# Reading a Charged Helical Surface: Heavy-Chain and Light-Chain Mutations Against a MafI Family Immunity Protein

How does a binder grip a surface that is greasy and charged at once? Our target is a MafI family immunity protein from an Acidimicrobiia bacterium. Its site is mostly helical: target L61, F65, L73, I77 and W81 offer nonpolar surface, while E57, E64, E76, D80, E84 and D116 bring negative charge, and R60, R109 and R112 positive charge. A binder must fill the greasy parts without leaving charges badly matched.

Target sequence: MECSTSLAGVSDPCGLNGCALPWSSCDTGGMSAVDYDDLRGRLMALLIGFGDRLTAEQSRLGHEFLDHNELGLALEIMADWLAEDSAAIADSEHDAMVRLAADMGMDDRVVRVLGDIPRSG

The binder is an antibody Fv, numbered sequentially along each chain.

Starting design: VH: EVQLVESGPGLVKPSETLSLTCTVSRFLISLLYWTWIRQPPGKGLEWIGGIDRSGSTYYSSWAKSRVTISVDTSKNQFSLKLSSVTAADTAVYYCARGHNISPRLYSRFDLWGQGTLVTVSS VL: DIQMTQSPSSLSASVGDRVTITCQSIKSIGSIIVGWYQQKPGKAPKLLIYEASTLQSGVPSRFSGSGSGTDFTLTISSLQPEDFATYYCAGYLSSSVPTTFGQGTKVEIK

Predicted structure:
Amino acid sequence: MECSTSLAGVSDPCGLNGCALPWSSCDTGGMSAVDYDDLRGRLMALLIGFGDRLTAEQSRLGHEFLDHNELGLALEIMADWLAEDSAAIADSEHDAMVRLAADMGMDDRVVRVLGDIPRSG
Amino acid sequence: EVQLVESGPGLVKPSETLSLTCTVSRFLISLLYWTWIRQPPGKGLEWIGGIDRSGSTYYSSWAKSRVTISVDTSKNQFSLKLSSVTAADTAVYYCARGHNISPRLYSRFDLWGQGTLVTVSS
Amino acid sequence: DIQMTQSPSSLSASVGDRVTITCQSIKSIGSIIVGWYQQKPGKAPKLLIYEASTLQSGVPSRFSGSGSGTDFTLTISSLQPEDFATYYCAGYLSSSVPTTFGQGTKVEIK
């Protein structure tokens, strides 16, 4: 059911280019390479933006995870570090991390851990 | 896909040193935490110890006097040495990936080698 | 090092049964964090649950974990043919690294 695809809306036989449901949940095929670059950039922006809320060692390890495409692990551990240190995050930072978890198909654990992190607004 | 493979002699004489190496593929060993777990035939799992990215080692109470775990980042490998072996050390030895970067995850062993049997016999 | 005691040591069950395995710490100074592992003959253990109740990615939702303090439970809501295996808990104190496995629970076909 791989669609013809560089051109959306072509023919329904291939089906459902984005699949079943909201386009956001769709096909995996043609999106995977773009998704990795986009996901890494968004994660890197968060990592840099946390600044002093992470230790120098934590920041360096986060960069290493991202450099080696361990994107899910990077998100998971940033959430754990912020929760363990009770480092407050903005609502926009929280929402960005929740959206990243969803975009990467991660389980509920990251969202639960994010709920333990204080909010600064 | 990330893989862990144990290697080393399958037969070790009593009183000698058991020596195993775990080779990690498609994951930089310096990123996480690495452990050795063994299972005597017909018995349960027994955690031996592990090593983290800083080179710090952790051992079960029984292992402290006989076990050395080390890492070679240039080869992406980590190793187990168990000295003064007896028949009680006959077991399948597994290497496994762990997560000591958060206190919540220290025993999340999410990736295991296939195991290698080491027999201690004359 | 803490000690983890599993019960039962073995059980027999049929496909479709609800199976419950418990793991109990004998010593608790601080918070105990538990994971659950499945092992089939000749194979390496496979992580099912960590942090007491978090399902590892790729593990079927019929597996669940619960518990806190010193008492922890693995439940299989509807046993499947591929679930006949030996199950281990593994626990550690949150302030420490050394881990202890329970002695295992063999789930056999009836």
């Amino acid at each position: 059911m791989e669609c013809s695809t560089s051109l959306a809306g072509v023919s329904d036989p291939c089906g459902l280019n984005g699949c079943a449901l909201p386009w956001s949940s769709c096909d995996t095929g043609g999106m995977s390479a773009v998704d990795y670059d986009d996901l890494r950039g968004r994660l890197m922006a968060l990592l840099i933006g946390f600044g002093d809320r992470l230790t120098a060692e934590q920041s360096r390890l986060g960069h290493e995870f991202l450099d080696h495409n361990e994107l899910g692990l990077a998100l998971e551990i940033m959430a754990d570090w912020l929760a363990e240190d009770s480092a407050a995050i903005a609502d926009s930072e929280h929402d960005a991390m929740v959206r990243l978890a969803a975009d990467m198909g991660m389980d509920d654990r990251v969202v639960r851990v994010l709920g333990d992190i204080p909010r600064s607004g | 896909e990330v893989q862990l493979v144990e290697s080393g002699p399958g037969l070790v004489k009593p009183s000698e040193t058991l020596s195993l190496t775990c080779t990690v593929s498609r994951f930089l060993i310096s990123l996480l935490y690495w452990t050795w777990i063994r299972q005597p035939p017909g018995k349960g799992l027994e955690w031996i110890g592990g090593i983290d990215r800083s080179g710090s080692t952790y051992y079960s109470s029984w292992a402290k006097s006989r076990v050395t775990i080390s890492v070679d980042t240039s080869k992406n490998q980590f190793s187990l040495k168990l000295s003064s072996v007896t028949a009680a050390d006959t077991a399948v030895y597994y290497c496994a990936r762990g997560h000591n970067i958060s206190p919540r995850l220290y025993s999340r062993f999410d990736l295991w080698g296939q195991g290698t049997l080491v027999t201690v016999s004359s | 090092d803490i000690q983890m005691t599993q019960s039962p040591s073995s059980l027999s069950a049929s496909v479709g049964d609800r199976v419950t395995i418990t793991c109990q710490s004998i010593k608790s100074i601080g918070s105990i964090i538990v994971g659950w592992y499945q092992q089939k003959p000749g194979k390496a253990p496979k992580l099912l649950i960590y942090e007491a109740s978090t399902l590892q990615s790729g593990v079927p939702s019929r597996f669940s974990g619960s518990g806190s303090g010193t008492d922890f439970t693995l439940t299989i809501s509807s046993l499947q043919p591929e679930d006949f295996a030996t199950y281990y808990c593994a626990g550690y104190l949150s302030s420490s690294v050394p881990t202890t496995f329970g002695q295992g629970t063999k789930v056999e076909i009836k």

At the start, heavy-chain F27, L28, L31 and L32 in CDR-H1 lie against target E70, L73, H68, E64 and F65. Heavy-chain R53 pairs with target E57 and E64 but sits near R60, a like charge. In CDR-H3, I101 meets target I77, S102 hydrogen-bonds to E84, and R108 pairs with E76. Light-chain Y50, E51 and T54 gather around target R109.

No binding measurements enter this lesson: structures and outcomes alike are computed, and whether any design really binds is unknown. Each variant is compared with the best design so far.

## Heavy-chain L31F and S102G, light-chain E51D

Problem: Would enlarging L31 in CDR-H1, stripping the side chain from S102 in CDR-H3 and shortening light-chain E51 in CDR-L2 likely compromise the hold of the binder on the target?

Solution: Yes, the predicted hold is heavily compromised, and the starting design stays the best so far. Before the change, L31 touches target E64 and F65, S102 hydrogen-bonds to E84 and rests on D80, and light-chain E51 pairs with R109. The variant has no reliable modelled placement, so its new contacts cannot be read. Glycine cannot supply serine's side-chain hydrogen bond, which may matter, but three mutations share this result.

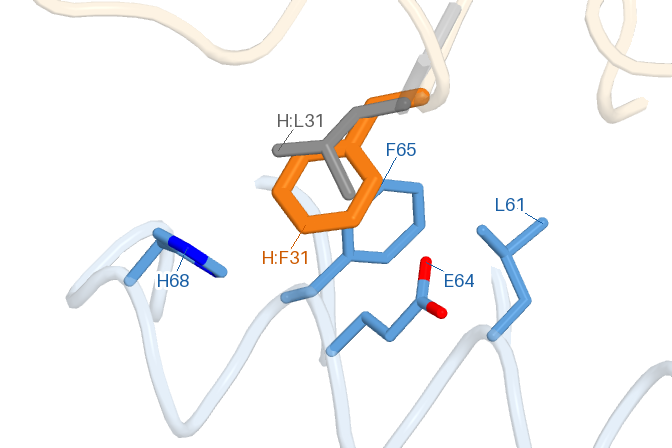
Heavy-chain L31F, with the old side chain in gray, the new one in orange and target L61, E64, F65 and H68 in blue. Here and below, any dashes link polar atoms that lie close in one sampled model; the discussion ignores those that don't recur across predictions.

## Heavy-chain L28Y, R53Y and L105Q

Problem: Two tyrosines enter CDR-H1 and CDR-H2, and a glutamine replaces a leucine in CDR-H3. Is it true that this would leave binding to the target unaffected?

Solution: No, binding is predicted to rise, and this variant becomes the best design so far. Y28 keeps the contact with target H68. Y53 gives up the charge pairs with E57 and E64, yet still lies against E57 and L61, now without a positive charge near R60. Q105 gains a hydrogen bond to D80 and rests on R109, where L105 made only marginal contact. The binder also shifts, bringing I101 onto L61 and S102 into a hydrogen bond with D80. A plausible reading is that polar Q105 suits this charged patch better than leucine, though the gain belongs to the trio.

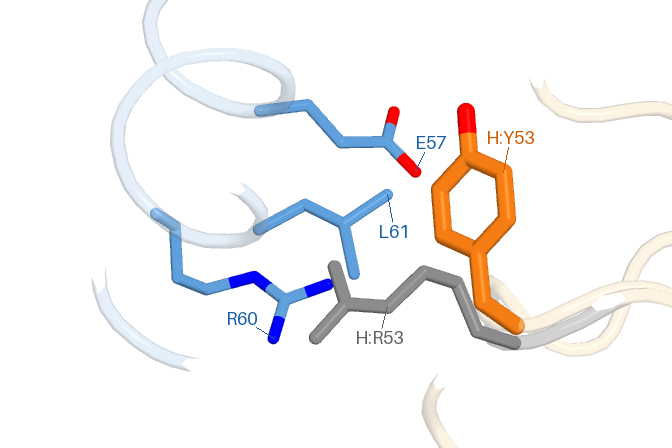
Heavy-chain R53Y, drawn with target E57, R60 and L61.

## Heavy-chain H99Y and I101V, light-chain S31T

Problem: Here CDR-H3 gains an aromatic ring at 99 and loses a little bulk at 101, while light-chain S31 in CDR-L1 grows slightly. Does this undermine what the best design so far already does well against the target?

Solution: No, it is predicted to build on it, and all three mutations are carried forward. Y99 settles against target L73, which H99 hardly reached. V101 keeps L61, I77 and its backbone hydrogen bond to W81, but gives up F65. L32 moves from F65 to L73, while F27 leaves L73. Light-chain residue 31 has no lasting target contact before or after. Y99's larger aromatic surface may help at L73, but no variant isolates it.

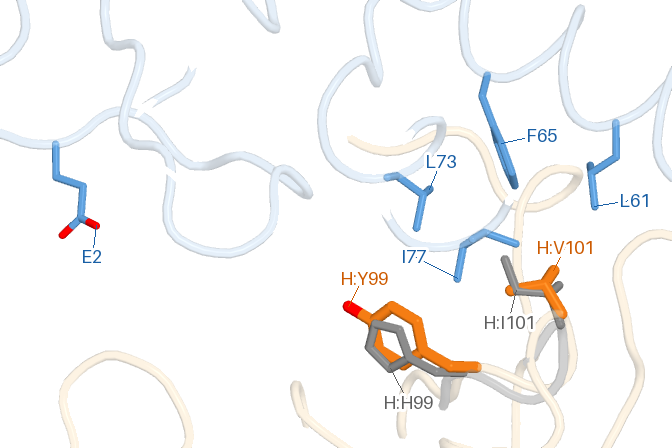
Heavy-chain I101V and H99Y, drawn with target E2, L61, F65, L73 and I77.

## Heavy-chain Y28S, L32S and Y53I

Problem: Would two serines in CDR-H1 and an isoleucine in CDR-H2 likely compromise the hold of the binder on the target?

Solution: Yes, a large loss is predicted, so the best design so far is unchanged. It has Y28 on target H68, L32 on L73, and Y53 across E57 and L61. Once all three are replaced, the model no longer places the binder with confidence. Serine offers far less nonpolar surface than leucine, a possible reason for trouble at L73, but the shares of the three mutations cannot be separated.

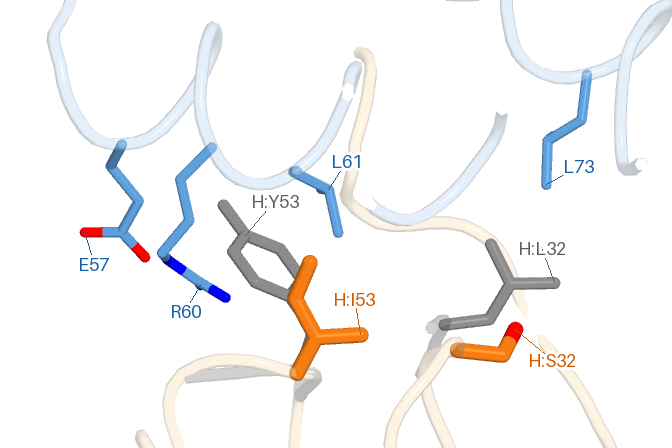
Heavy-chain Y53I and L32S, drawn with target E57, R60, L61 and L73.

## Heavy-chain S30Q and Y53D, light-chain Y50F

Problem: CDR-H1 receives a longer polar side chain, CDR-H2 an acid, and the light-chain framework loses a hydroxyl. Is it true that binding to the target would be unaffected?

Solution: No, binding is predicted to drop sharply; the mutations are dropped too. D53 loses Y53's contacts with target E57 and L61 and sits near E57, negative beside negative. That repulsion is a likely contributor. Q30 only grazes H68, as S30 grazed E64, and light-chain F50 still covers R109. The binder shifts, and Q105 loses its hydrogen bond to E76 and its contact with R109. New contacts from L32 to F65 and V101 to W81 do not rescue the prediction.

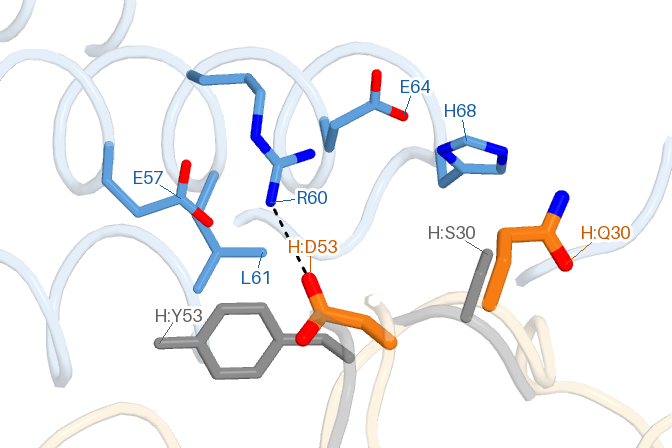
Heavy-chain Y53D and S30Q, drawn with target E57, R60, L61, E64 and H68.

## Heavy-chain Y28R, P103Y and R104G

Problem: A positive charge arrives in CDR-H1 while another leaves CDR-H3, where a proline also becomes tyrosine. Does this undermine what the best design so far already does well against the target?

Solution: Yes, it is predicted to undermine it badly, and the earlier design is kept. There, Y28 lies on target H68, P103 touches E84, and R104 forms a salt bridge with D116. Glycine cannot make that salt bridge, which may be part of the cost. With no dependable pose for the variant, the roles of R28 and Y103 stay open.

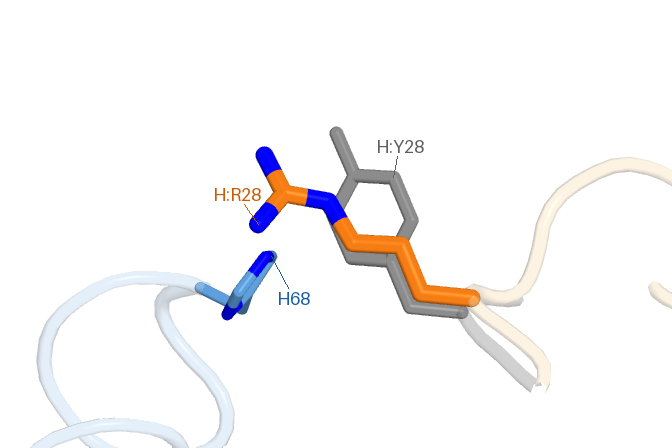
Heavy-chain Y28R, drawn with target H68.

## Heavy-chain I29V

Problem: I29 in CDR-H1 has no lasting target contact. Would trimming it to valine likely compromise the hold of the binder on the target?

Solution: Unlikely; the predicted hold stays about the same. The best design so far is retained, with I29. V29 makes no lasting contact either, which fits so small a change between two nonpolar side chains. Elsewhere, Q105 no longer rests on target R109, but that loss comes with no clear predicted penalty.

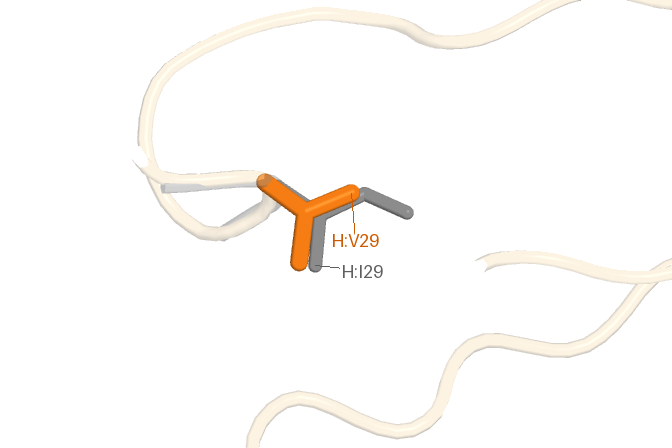
Heavy-chain I29V, with no target residue close enough to be drawn.

## Heavy-chain S30N, L31Y and Q105G

Problem: Is it true that reshaping neighbors 30 and 31 in CDR-H1, and removing the side chain at 105 in CDR-H3, would leave binding to the target unaffected?

Solution: No, binding is predicted to fall a long way, and none of the three is kept. In the best design so far, L31 fits among target E64, F65 and H68, while Q105 hydrogen-bonds to E76 and D80 and covers R109. S30 only grazes E64. Glycine has no side chain to replace glutamine's polar contacts, a reasonable partial explanation. The variant's own pose is too uncertain to show what Y31 or N30 does.

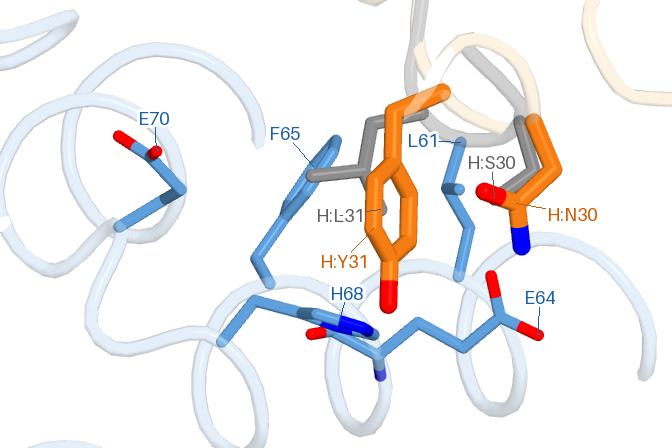
Heavy-chain L31Y and S30N, drawn with target L61, E64, F65, H68 and E70.

## Heavy-chain L32K

Problem: One mutation in CDR-H1 exchanges a nonpolar side chain for a charged one. Does it undermine what the best design so far already does well against the target?

Solution: Yes, severely, by prediction, and L32 remains. It lies against target L73, one nonpolar side chain against another. Lysine's positive charge is probably a poor match for that leucine. The model finds no firm placement for the variant, but here the loss belongs to a single mutation.

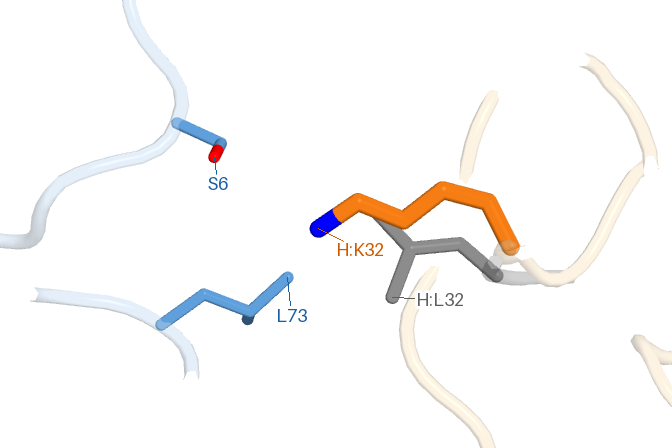
Heavy-chain L32K, drawn with target S6 and L73.

## Heavy-chain S102L

Problem: S102 in CDR-H3 sits beside an acid. Would a larger, nonpolar leucine likely compromise the hold of the binder on the target?

Solution: Yes, strongly compromising it, according to the prediction; S102 stays. Serine hydrogen-bonds to target D80. L102 touches D80 and E84 but has no polar group in its side chain to replace that bond. The binder also shifts: V101 loses L61, P103 loses E84, and R104 loses its salt bridge with D116, while L32 gains F65. Leucine's greater size and lack of polarity both probably count against it.

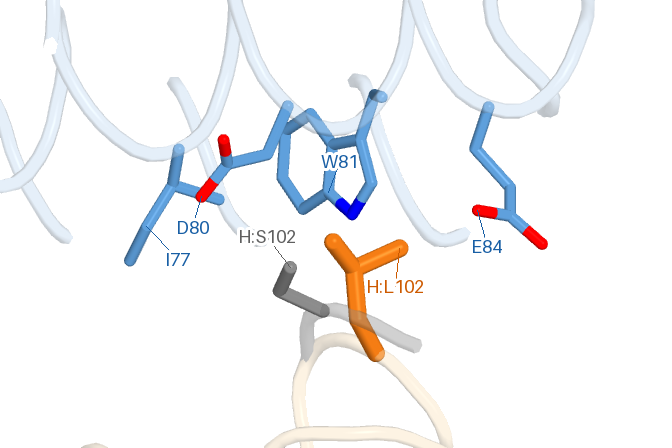
Heavy-chain S102L, drawn with target I77, D80, W81 and E84.

## Heavy-chain Y28W and Y53M, light-chain Y50R

Problem: Three tyrosines change at once: one in CDR-H1, one in CDR-H2 and one in the light-chain framework. Is it true that binding to the target would be unaffected?

Solution: No, a steep drop is predicted, and the tyrosines remain. They contact target H68, target E57 and L61, and target R109 respectively. Light-chain R50 would put a positive charge where the partner is already positive, a plausible source of repulsion. No settled pose emerges, so the effects of W28 and M53 cannot be judged separately.

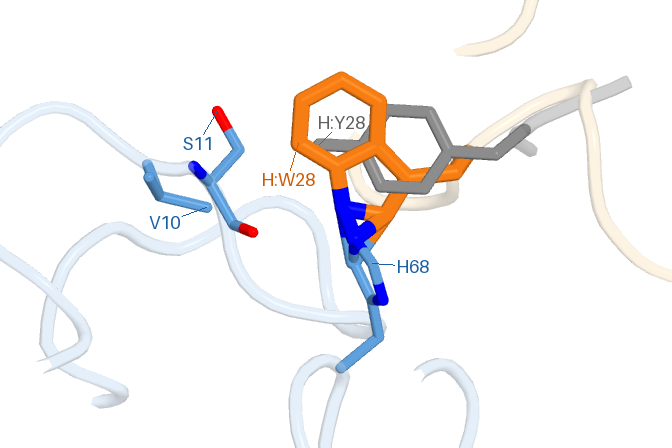
Heavy-chain Y28W, drawn with target V10, S11 and H68.

## Heavy-chain F27E, Y28N and R104F

Problem: CDR-H1 loses two aromatic rings, and CDR-H3 trades a charge for a ring. Does this undermine what the best design so far already does well against the target?

Solution: Yes, profoundly, in the prediction, so the mutations are discarded. F27 rests on target E70, Y28 on H68, and R104 pairs with D116. E27 would bring a negative charge toward acidic E70, while F104 cannot form a salt bridge; either could contribute. The modelled pose is too unsure to divide the loss.

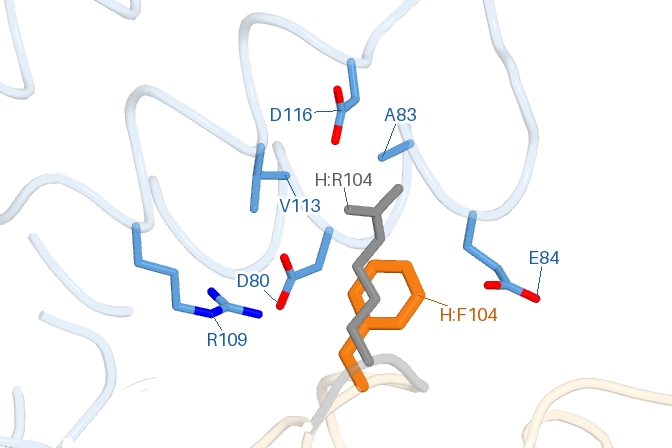
Heavy-chain R104F, drawn with target D80, A83, E84, R109, V113 and D116.

## Heavy-chain S102Y

Problem: Tyrosine keeps a hydroxyl but adds a large ring. Would placing it at 102 likely compromise the hold of the binder on the target?

Solution: Yes, a large loss is predicted, and serine is retained. S102 hydrogen-bonds to target D80 and lies against it. Since tyrosine is also polar, its extra bulk is the likelier difficulty, although the model gives no trustworthy pose in which to see a clash.

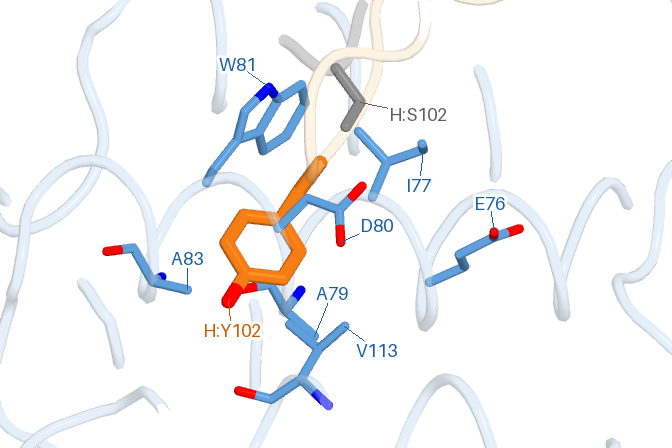
Heavy-chain S102Y, drawn with target E76, I77, A79, D80, W81, A83 and V113.

## Heavy-chain S107G

Problem: S107 in CDR-H3 has no lasting target contact. Is it true that replacing it with glycine would leave binding to the target unaffected?

Solution: No, binding is predicted to rise, and G107 joins the best design so far. Glycine makes no lasting contact either, so the contacts do not explain the gain. Glycine does allow a backbone more freedom, but whether that matters here is unresolved.

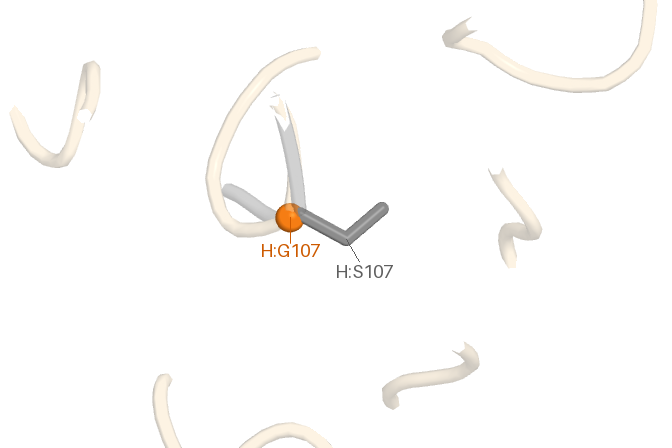
Heavy-chain S107G, with no target residue close enough to be drawn.

## Heavy-chain R108Y

Problem: Next door to that glycine, a positive charge gives way to an aromatic ring. Does this undermine what the best design so far already does well against the target?

Solution: Yes, it is predicted to undermine it greatly, and R108 is kept. Arginine forms a salt bridge with target E76; uncharged tyrosine cannot. Losing that pairing is the simplest inference, though the variant's placement is not reliable.

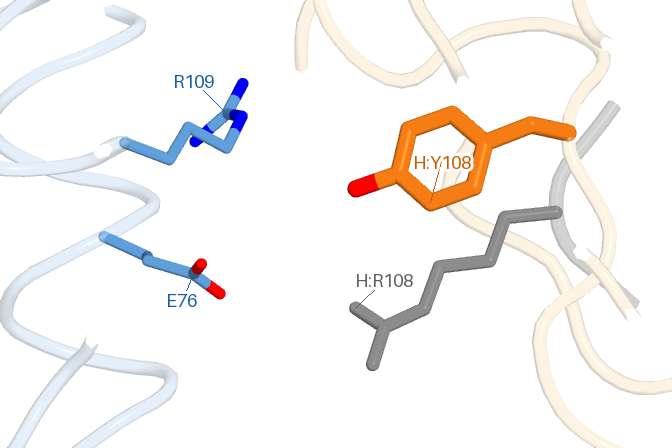
Heavy-chain R108Y, drawn with target E76 and R109.

## Heavy-chain S102G

Problem: Glycine returns to 102, this time alone. Would it likely compromise the hold of the binder on the target?

Solution: Yes, the predicted loss is again large, and S102 stays. Its hydrogen bond to target D80 needs a side chain that glycine lacks, probably an important part of the cost. The model cannot place this variant securely. The result makes S102G a credible contributor to the loss when it was combined with L31F and light-chain E51D, though the surrounding design was different then.

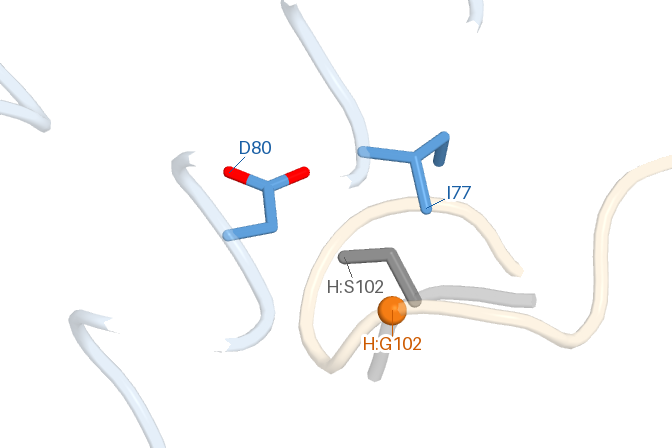
Heavy-chain S102G, drawn with target I77 and D80.

## The design that remains

The S107G variant is the overall best, with binding predicted to be far stronger than at the start and a confidently modelled interface.

Final design: VH: EVQLVESGPGLVKPSETLSLTCTVSRFYISLLYWTWIRQPPGKGLEWIGGIDYSGSTYYSSWAKSRVTISVDTSKNQFSLKLSSVTAADTAVYYCARGYNVSPRQYGRFDLWGQGTLVTVSS VL: DIQMTQSPSSLSASVGDRVTITCQSIKSIGTIIVGWYQQKPGKAPKLLIYEASTLQSGVPSRFSGSGSGTDFTLTISSLQPEDFATYYCAGYLSSSVPTTFGQGTKVEIK

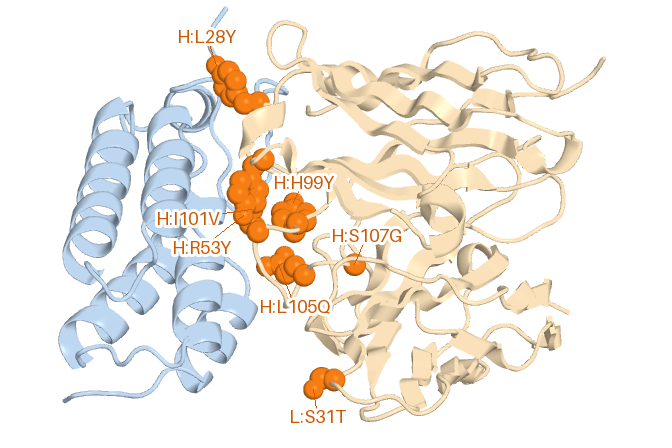
The whole final complex, with the target in pale blue, the binder in pale orange and the side chains that differ from the start as orange spheres.

## What this target wants from a binder

The clearest lessons come from single mutations. At heavy-chain 102, the predictions favor a small polar side chain beside target D80: glycine, leucine and tyrosine all fare far worse than serine. At 108 they favor arginine, paired with E76, over tyrosine. At 32 they favor nonpolar leucine against L73; lysine fails alone, and serine fails in company.

Other lessons are more tentative because mutations came together. Tyrosine is favored at heavy-chain 28, near H68, and at 53, near E57 and L61, but no replacement there was tried alone. Y99 on L73 and V101 on L61 and I77 belong to an improved combination. Leucine at 31, arginine at 104 near E84 and D116, and glutamine at 105 near E76, D80 and R109 also look worth keeping. On the light chain, E51 pairs with R109, with Y50 and T54 alongside.

The predictions favor nonpolar side chains over the greasy patches, positive charge facing the acids, and polar groups where they can hydrogen-bond. They advise against burdening 102 with bulk, charging 32, or placing an acid at 53 near E57. And G107 is a reminder that a helpful mutation need not touch the target at all.